# An antibody Fv against a DUF559 domain-containing protein

The starting design is an antibody Fv that lies across a helix of its target, a DUF559 domain-containing protein from Hyphomonadaceae. Every structure here is computed, and the effect of each sequence change is inferred from those predictions rather than measured.

Target: MPGSFSRKPEQTRRARELRQSASRTERRLWPLLSRGQMGASFRRQHPVGPYFLDYYCPSLKLAVEVDGDWHDEAADARRDAFLASKHITVLRIPVSHIDDSLAAVADRIRREVELRLRQKD

Starting design: VH: EVQLVESGGGLVQPGGSLRLSCAASGFTLNTYLLHWVRQAPGKGLEWVASIFPTRSYTSYADSVKGRFTISADTSKNTAYLQMNSLRAEDTAVYYCAREDFSDDPDDEIIGNAYWGQGTLVTVSS VL: DIQMTQSPSSLSASVGDRVTITCRASQSIGNYLAWYQQKPGSAPSLLIYSASSLQSGVPSRFSGSRSGTDFTLTISSLQPEDFATYYCQQVSPNTRDTFGQGTKVEIK

Structure prediction before any mutation:
């Protein structure tokens, strides 16, 4: 059975572990995004077409995605092309960046929000 | 009007290299998913490689991985397929295609709505 | 990869015939399936997307349907310009695209 996902048991287990880690790290980021703290309102798990966005600001059309160290560039390419067709900008943040410094990630998101608020004016 | 024009095909010996180009017009390729699809003489369509230029995300069919490299030069609005270590079974017409998406919330992914005319690559001694 | 099995590989038909071409996916792909027509010497052109949605400019004699992992392209009354090769392609999110093997529709 040919496929882009030649799934051996250890690769499947590794992918599950990475997704679980990303979910835990995603939860660490939400307290910094909630309640308009970045200067804009974010929603969690926002549906767009066949996808769910980790965090989404509708007024700025800005998505923030927490990516595990493992990711599929092919799947991410189609996802990001789809989101671009809806005029949604995706800021992808690796789990390792959050692990290294949550504060630095928060600053990066805040700068992006500020930039987009200026462009709307 | 959206157009894709492939070039760079030709005759090459096994083990050789060739670089294909896909010049885009009528749109900016940065934010679109672009594909190379090939068709051996008398055979069906085979996906080869894809790129999302904004992030330089790439993917490859197993049959070409390690030998072919897809890239894009957004300043020239052009995608490329660098083909190395060519084999006889790489002989095909190579098409460039742009994946399209619908504004219709019920029909999200359309597939390859735009294709170039193709360029022939012949790998022969 | 999701394997697409297309049948028949070829068929002979007359102008006016109803033609049915089938494509089966090796696993669920929802409605993420496209149909293409290719005439000799030309690039493929899109006919159907999302399993059943007709691309702009495509005649209404073309239709698509889905039953589970089985997809059908139907030409209700074959015209001379419909003699071509037809391909299905799955375009599921999070997977690489795969094409069916093609179905050549020939004049009887």

Numbering runs sequentially along each chain, not by an antibody scheme. Binder residues carry VH or VL, and unprefixed residues are the target's.

VH Y57, VH F52 and VH F101 follow the helix from E73 to S85. R78 forms salt bridges with VH E99 and VL D97, while VH R55 pairs with D80. Beside the helix, VL P93 rests on P50 and Y51. Each step modifies the parent, meaning the best design so far, and is compared with it.

## The helix face and CDR-L3

Step 1, VH Y32F/Y57F with VL S92N, is predicted to be strongly deleterious. In the parent, VH Y32 grazes A81, VH Y57 lies against E73, D76 and A77, and the VL S92 backbone hydrogen-bonds to R78. The variant loses two hydroxyls from its aromatic rings and enlarges the serine. It has no reliable pose, so the cause cannot be located.

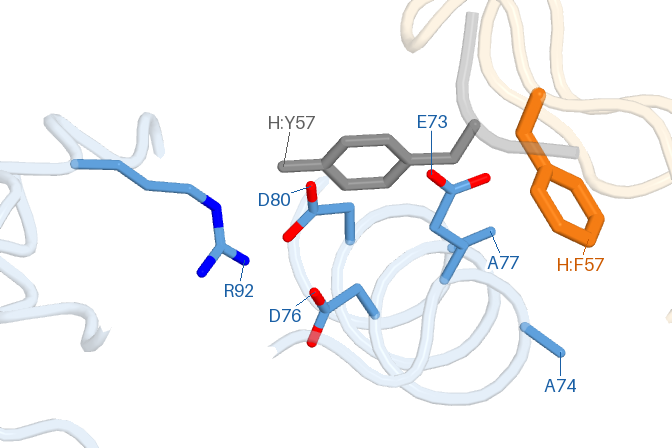
VH Y57F near target E73, D76, A77 and D80, with the old side chain gray, the new one orange and target residues blue. Only one of the repeated predictions is pictured each time, with dashes for its possible hydrogen bonds; the discussion ignores those that don't recur across predictions.

Step 2 combines VH F52V/F101Y with VL V91R and ranks far worse, again without a dependable pose. The parent's two phenylalanines cover A77, D80, A81, F82 and S85. One shrinks and the other gains a hydroxyl, while a positive charge arrives near R78. Any of these could contribute.

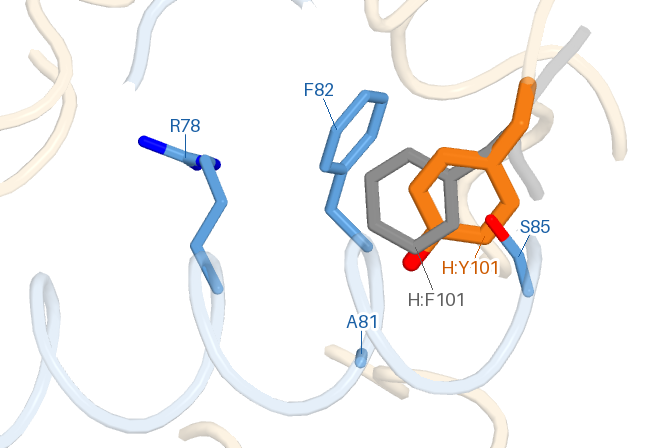
VH F101Y with target R78, A81, F82 and S85.

Step 3, VL S92G/N94F/R96P, is predicted to improve binding and becomes the parent. VL N94 only brushed Y51 and A75, whereas the phenylalanine packs against Y51. VL G92 keeps the backbone hydrogen bond to R78, which needs no side chain, and VL P93 gains one to Y51. VL P96 gives up the arginine's faint contact with A74. Aromatic packing plausibly helps, although glycine and proline may also favor a suitable loop shape.

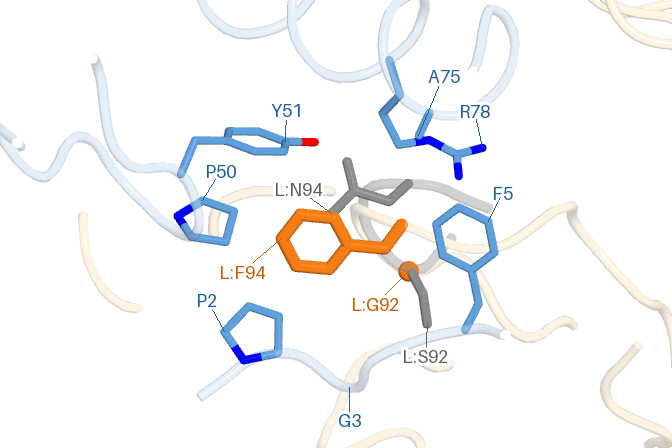
VL N94F and VL S92G beside target F5, P50, Y51 and R78.

## Around A84 and R78

In step 4, VH T31P/T58S/D103W is predicted to be severely damaging, and its placement is uncertain. The parent uses VH T31 against A84, the VH T58 backbone to bond with E73, and VH D103 in a salt bridge with K86. Tryptophan cannot supply that charge, and proline may distort CDR-H1.

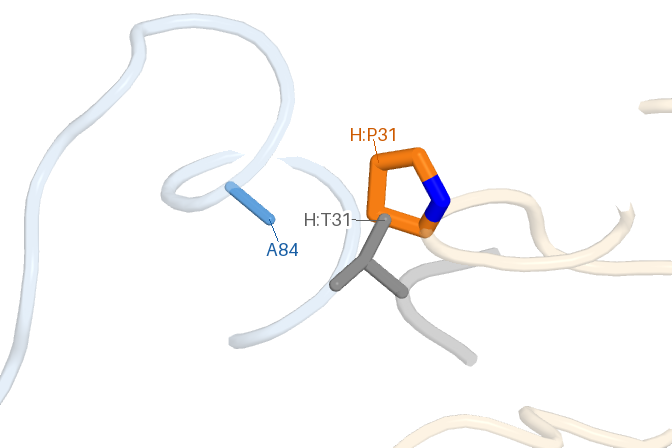
VH T31P next to target A84.

Step 5, VH F52I with VL V91E/P93Y, gives a much poorer predicted binder with no trustworthy pose. It removes the ring over A77, D80 and A81, along with the proline fitted against P50 and Y51. A glutamate near R78 might seem attractive, but it does not rescue this combination.

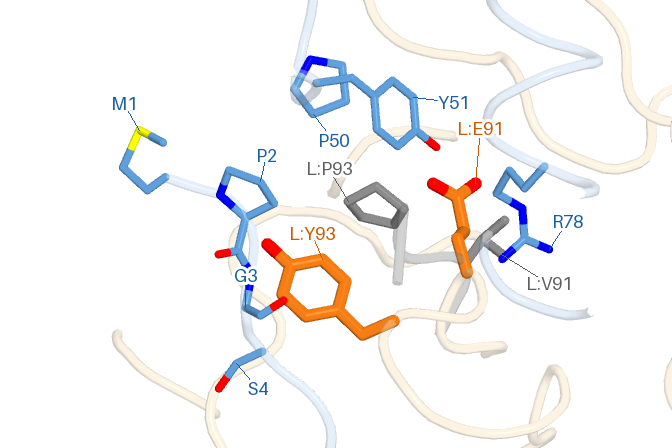
VL P93Y and VL V91E, overlaid on the parent's pose, near target P50, Y51 and R78.

Step 6, VH T31S with VL V91L, ranks far worse despite its conservative chemistry. Threonine packed on A84, but serine, a methyl group smaller, only skims A81 and A84. Leucine touches R78 as lightly as valine did. The pose shifts, with VL Y32 gaining contact with P50 and VH E108 losing it. Either substitution could drive that movement.

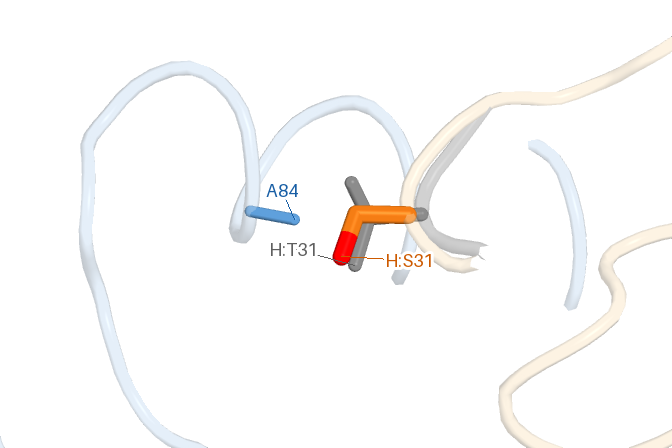
VH T31S beside target A84.

For step 7, VH L33V with VL D97N, the prediction is strongly deleterious, and no reliable pose emerges. Valine shortens a side chain that reached A77 and R78, while asparagine neutralizes one of R78's salt-bridge partners. Both may weaken the hold on that arginine.

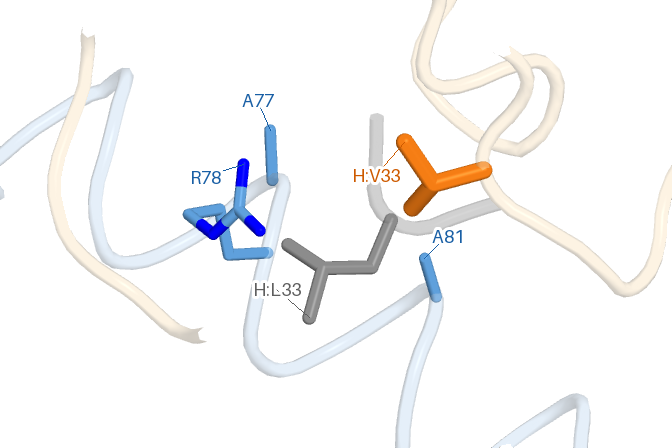
VH L33V with target A77, R78 and A81.

## CDR-H2 and CDR-H3

Step 8, VH F52K with VL F94N, is predicted to impair binding greatly. It restores the asparagine that scarcely reached Y51 and replaces the ring over A77 and A81 with a flexible, charged chain. Those alanines offer lysine little compensation for leaving water, though the pose is too uncertain to confirm this explanation.

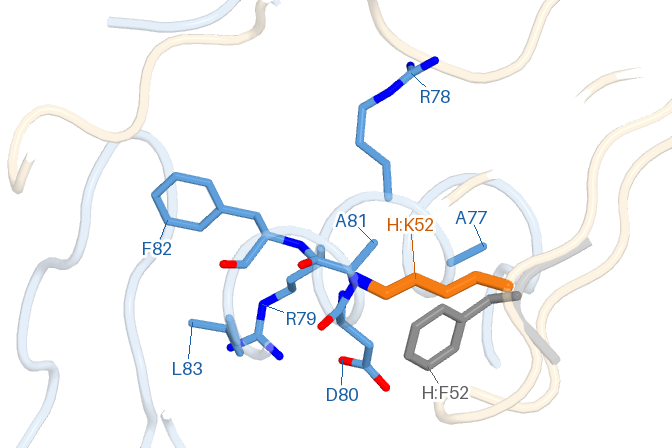
VH F52K, overlaid on the parent's pose, along target residues A77 to L83.

Step 9, VH F52Y/T58N with VL D97E, also ranks far worse and lacks a credible pose. The ring on the helix gains a hydroxyl, the residue whose backbone bonds to E73 changes, and an acidic partner of R78 lengthens. Keeping aromaticity and charge is not enough here, perhaps because the geometry is tight.

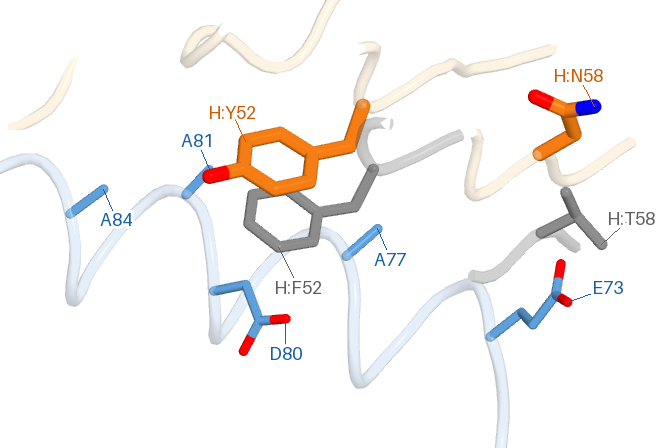
VH F52Y and VH T58N near target E73, A77, D80 and A81.

Step 10, VH T54L/I109F, is predicted to be beneficial and is carried forward. VH I109 made only glancing contact with Y51 and R78, while phenylalanine packs against both and against P50. A broad ring suits the flat faces of proline, tyrosine and arginine. Some packing is lost, between VH L33 and A77 and between VH E99 and R78. Neither residue at VH 54 contacts the target steadily, so VH F109 is the likelier contributor, though it is not tested alone.

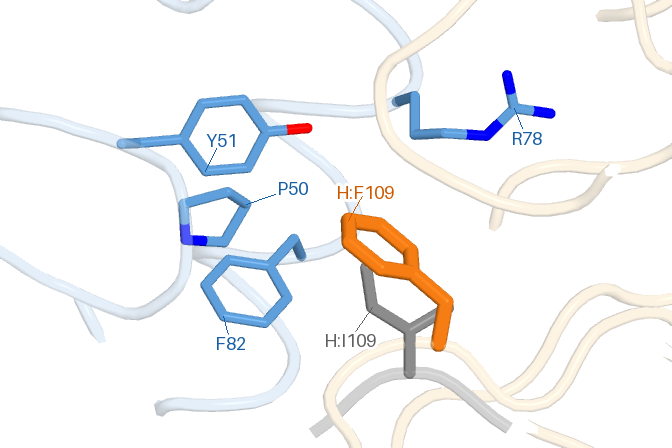
VH I109F among target P50, Y51, R78 and F82.

Step 11, VH T31Y/F52A, is predicted to be highly damaging, leaving the pose unresolved. A bulky ring replaces the threonine against A84, and a methyl group replaces the ring over A77, D80 and A81. Crowding at one site and a gap at the other are both plausible.

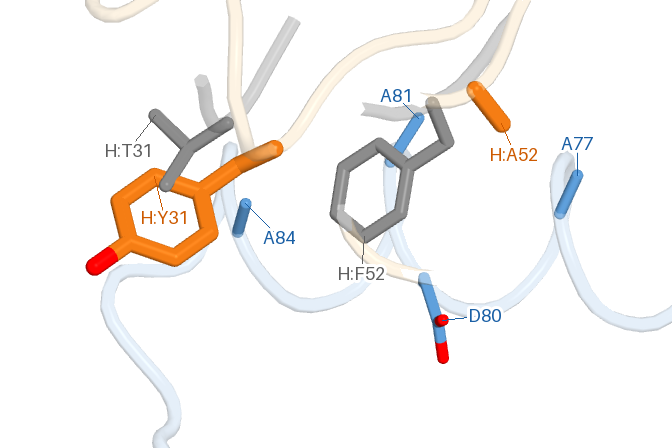
VH F52A and VH T31Y with target A77, D80, A81 and A84.

## The Y51 and D80 flanks

Step 12, VL Q27D/P93N, yields a poorer predicted binder. VL 27 has no lasting target contact before or after. VL N93 packs on Y51 and hydrogen-bonds to it, but loses the proline's contact with P50. The polar bond may not repay the lost packing and backbone rigidity.

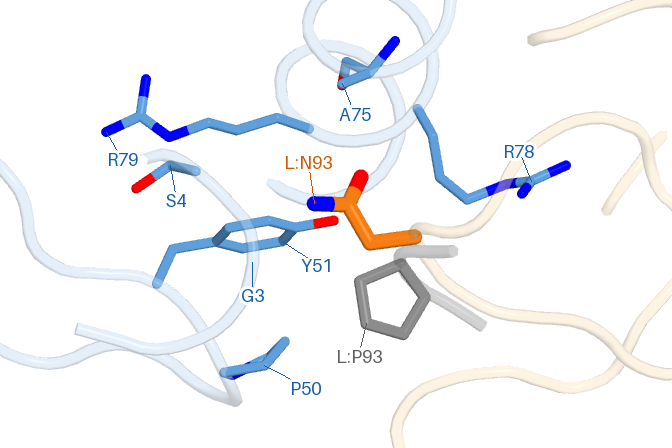
VL P93N near target P50, Y51 and R78.

Step 13, VH F52V/Y57F with VL G92D, ranks worse. VH V52 retains only A77, while VH F57 leaves E73 and D76 for D80 and R92, keeping A77. VL D92 preserves the backbone bond to R78 and reaches F5. VH L33 regains A77 and VH S59 meets E73, but VH R55 stops packing on R92 and VH T58 loses its bond to E73. CDR-H2 appears to settle less favorably around the smaller side chains.

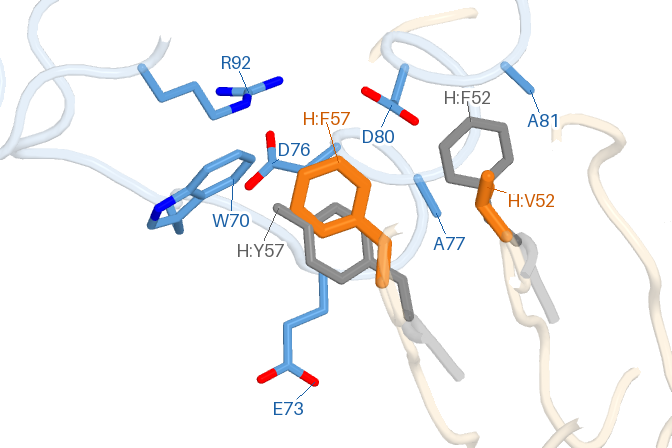
VH Y57F and VH F52V with target E73, D76, A77, D80, A81 and R92.

Step 14, VH F52L/R55Q/Y57F, is predicted to impair binding severely. Leucine covers A77 and A81 but misses D80. Glutamine merely packs on D80, losing the arginine's salt bridge and its hydrogen bond to the V90 backbone. Those bonds may outweigh the arginine's unfavorable closeness to R92. VH F57 trades D76 for A74, and the contacts of VH T58 with E73 and VH S59 with A74 disappear.

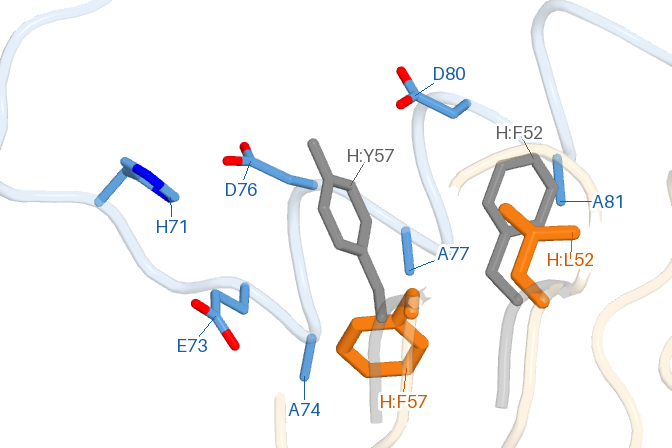
VH Y57F and VH F52L along target E73, A74, D76, A77, D80 and A81.

## The whole interface

The best design comes from step 10 and carries VH T54L/I109F with VL S92G/N94F/R96P. It ranks far better than the start, with moderate confidence in its predicted interface. In this model, VL F94 packs on F5 and bonds to R78 through its backbone.

Final design: VH: EVQLVESGGGLVQPGGSLRLSCAASGFTLNTYLLHWVRQAPGKGLEWVASIFPLRSYTSYADSVKGRFTISADTSKNTAYLQMNSLRAEDTAVYYCAREDFSDDPDDEFIGNAYWGQGTLVTVSS VL: DIQMTQSPSSLSASVGDRVTITCRASQSIGNYLAWYQQKPGSAPSLLIYSASSLQSGVPSRFSGSRSGTDFTLTISSLQPEDFATYYCQQVGPFTPDTFGQGTKVEIK

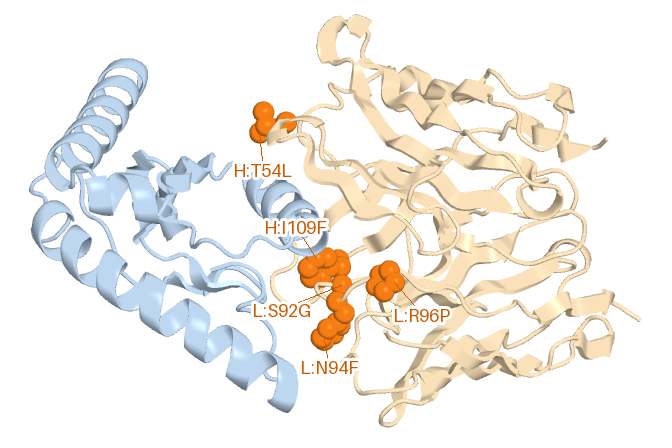
The final complex, with the target pale blue, the binder pale orange and side chains that differ from the start as orange spheres.

The predictions favor phenylalanines at VH 52 and VH 101 over the alanine-rich helix, flanked by VH Y57 and the compact VH T31. They favor surrounding R78 with the acids VH E99 and VL D97, the nonpolar VH L33, and CDR-L3 backbone bonds, while VH R55 pairs with D80. The patch formed by P50, Y51 and F5 appears to suit rings, supplied by VL P93, VL F94 and VH F109.

The predictions disfavor combinations that replace VH F52, VH T31, VL V91 or VL P93, or that disturb the salt bridges, although no substitution is tested alone. Both predicted gains include a phenylalanine placed where the earlier side chain hardly reached the target.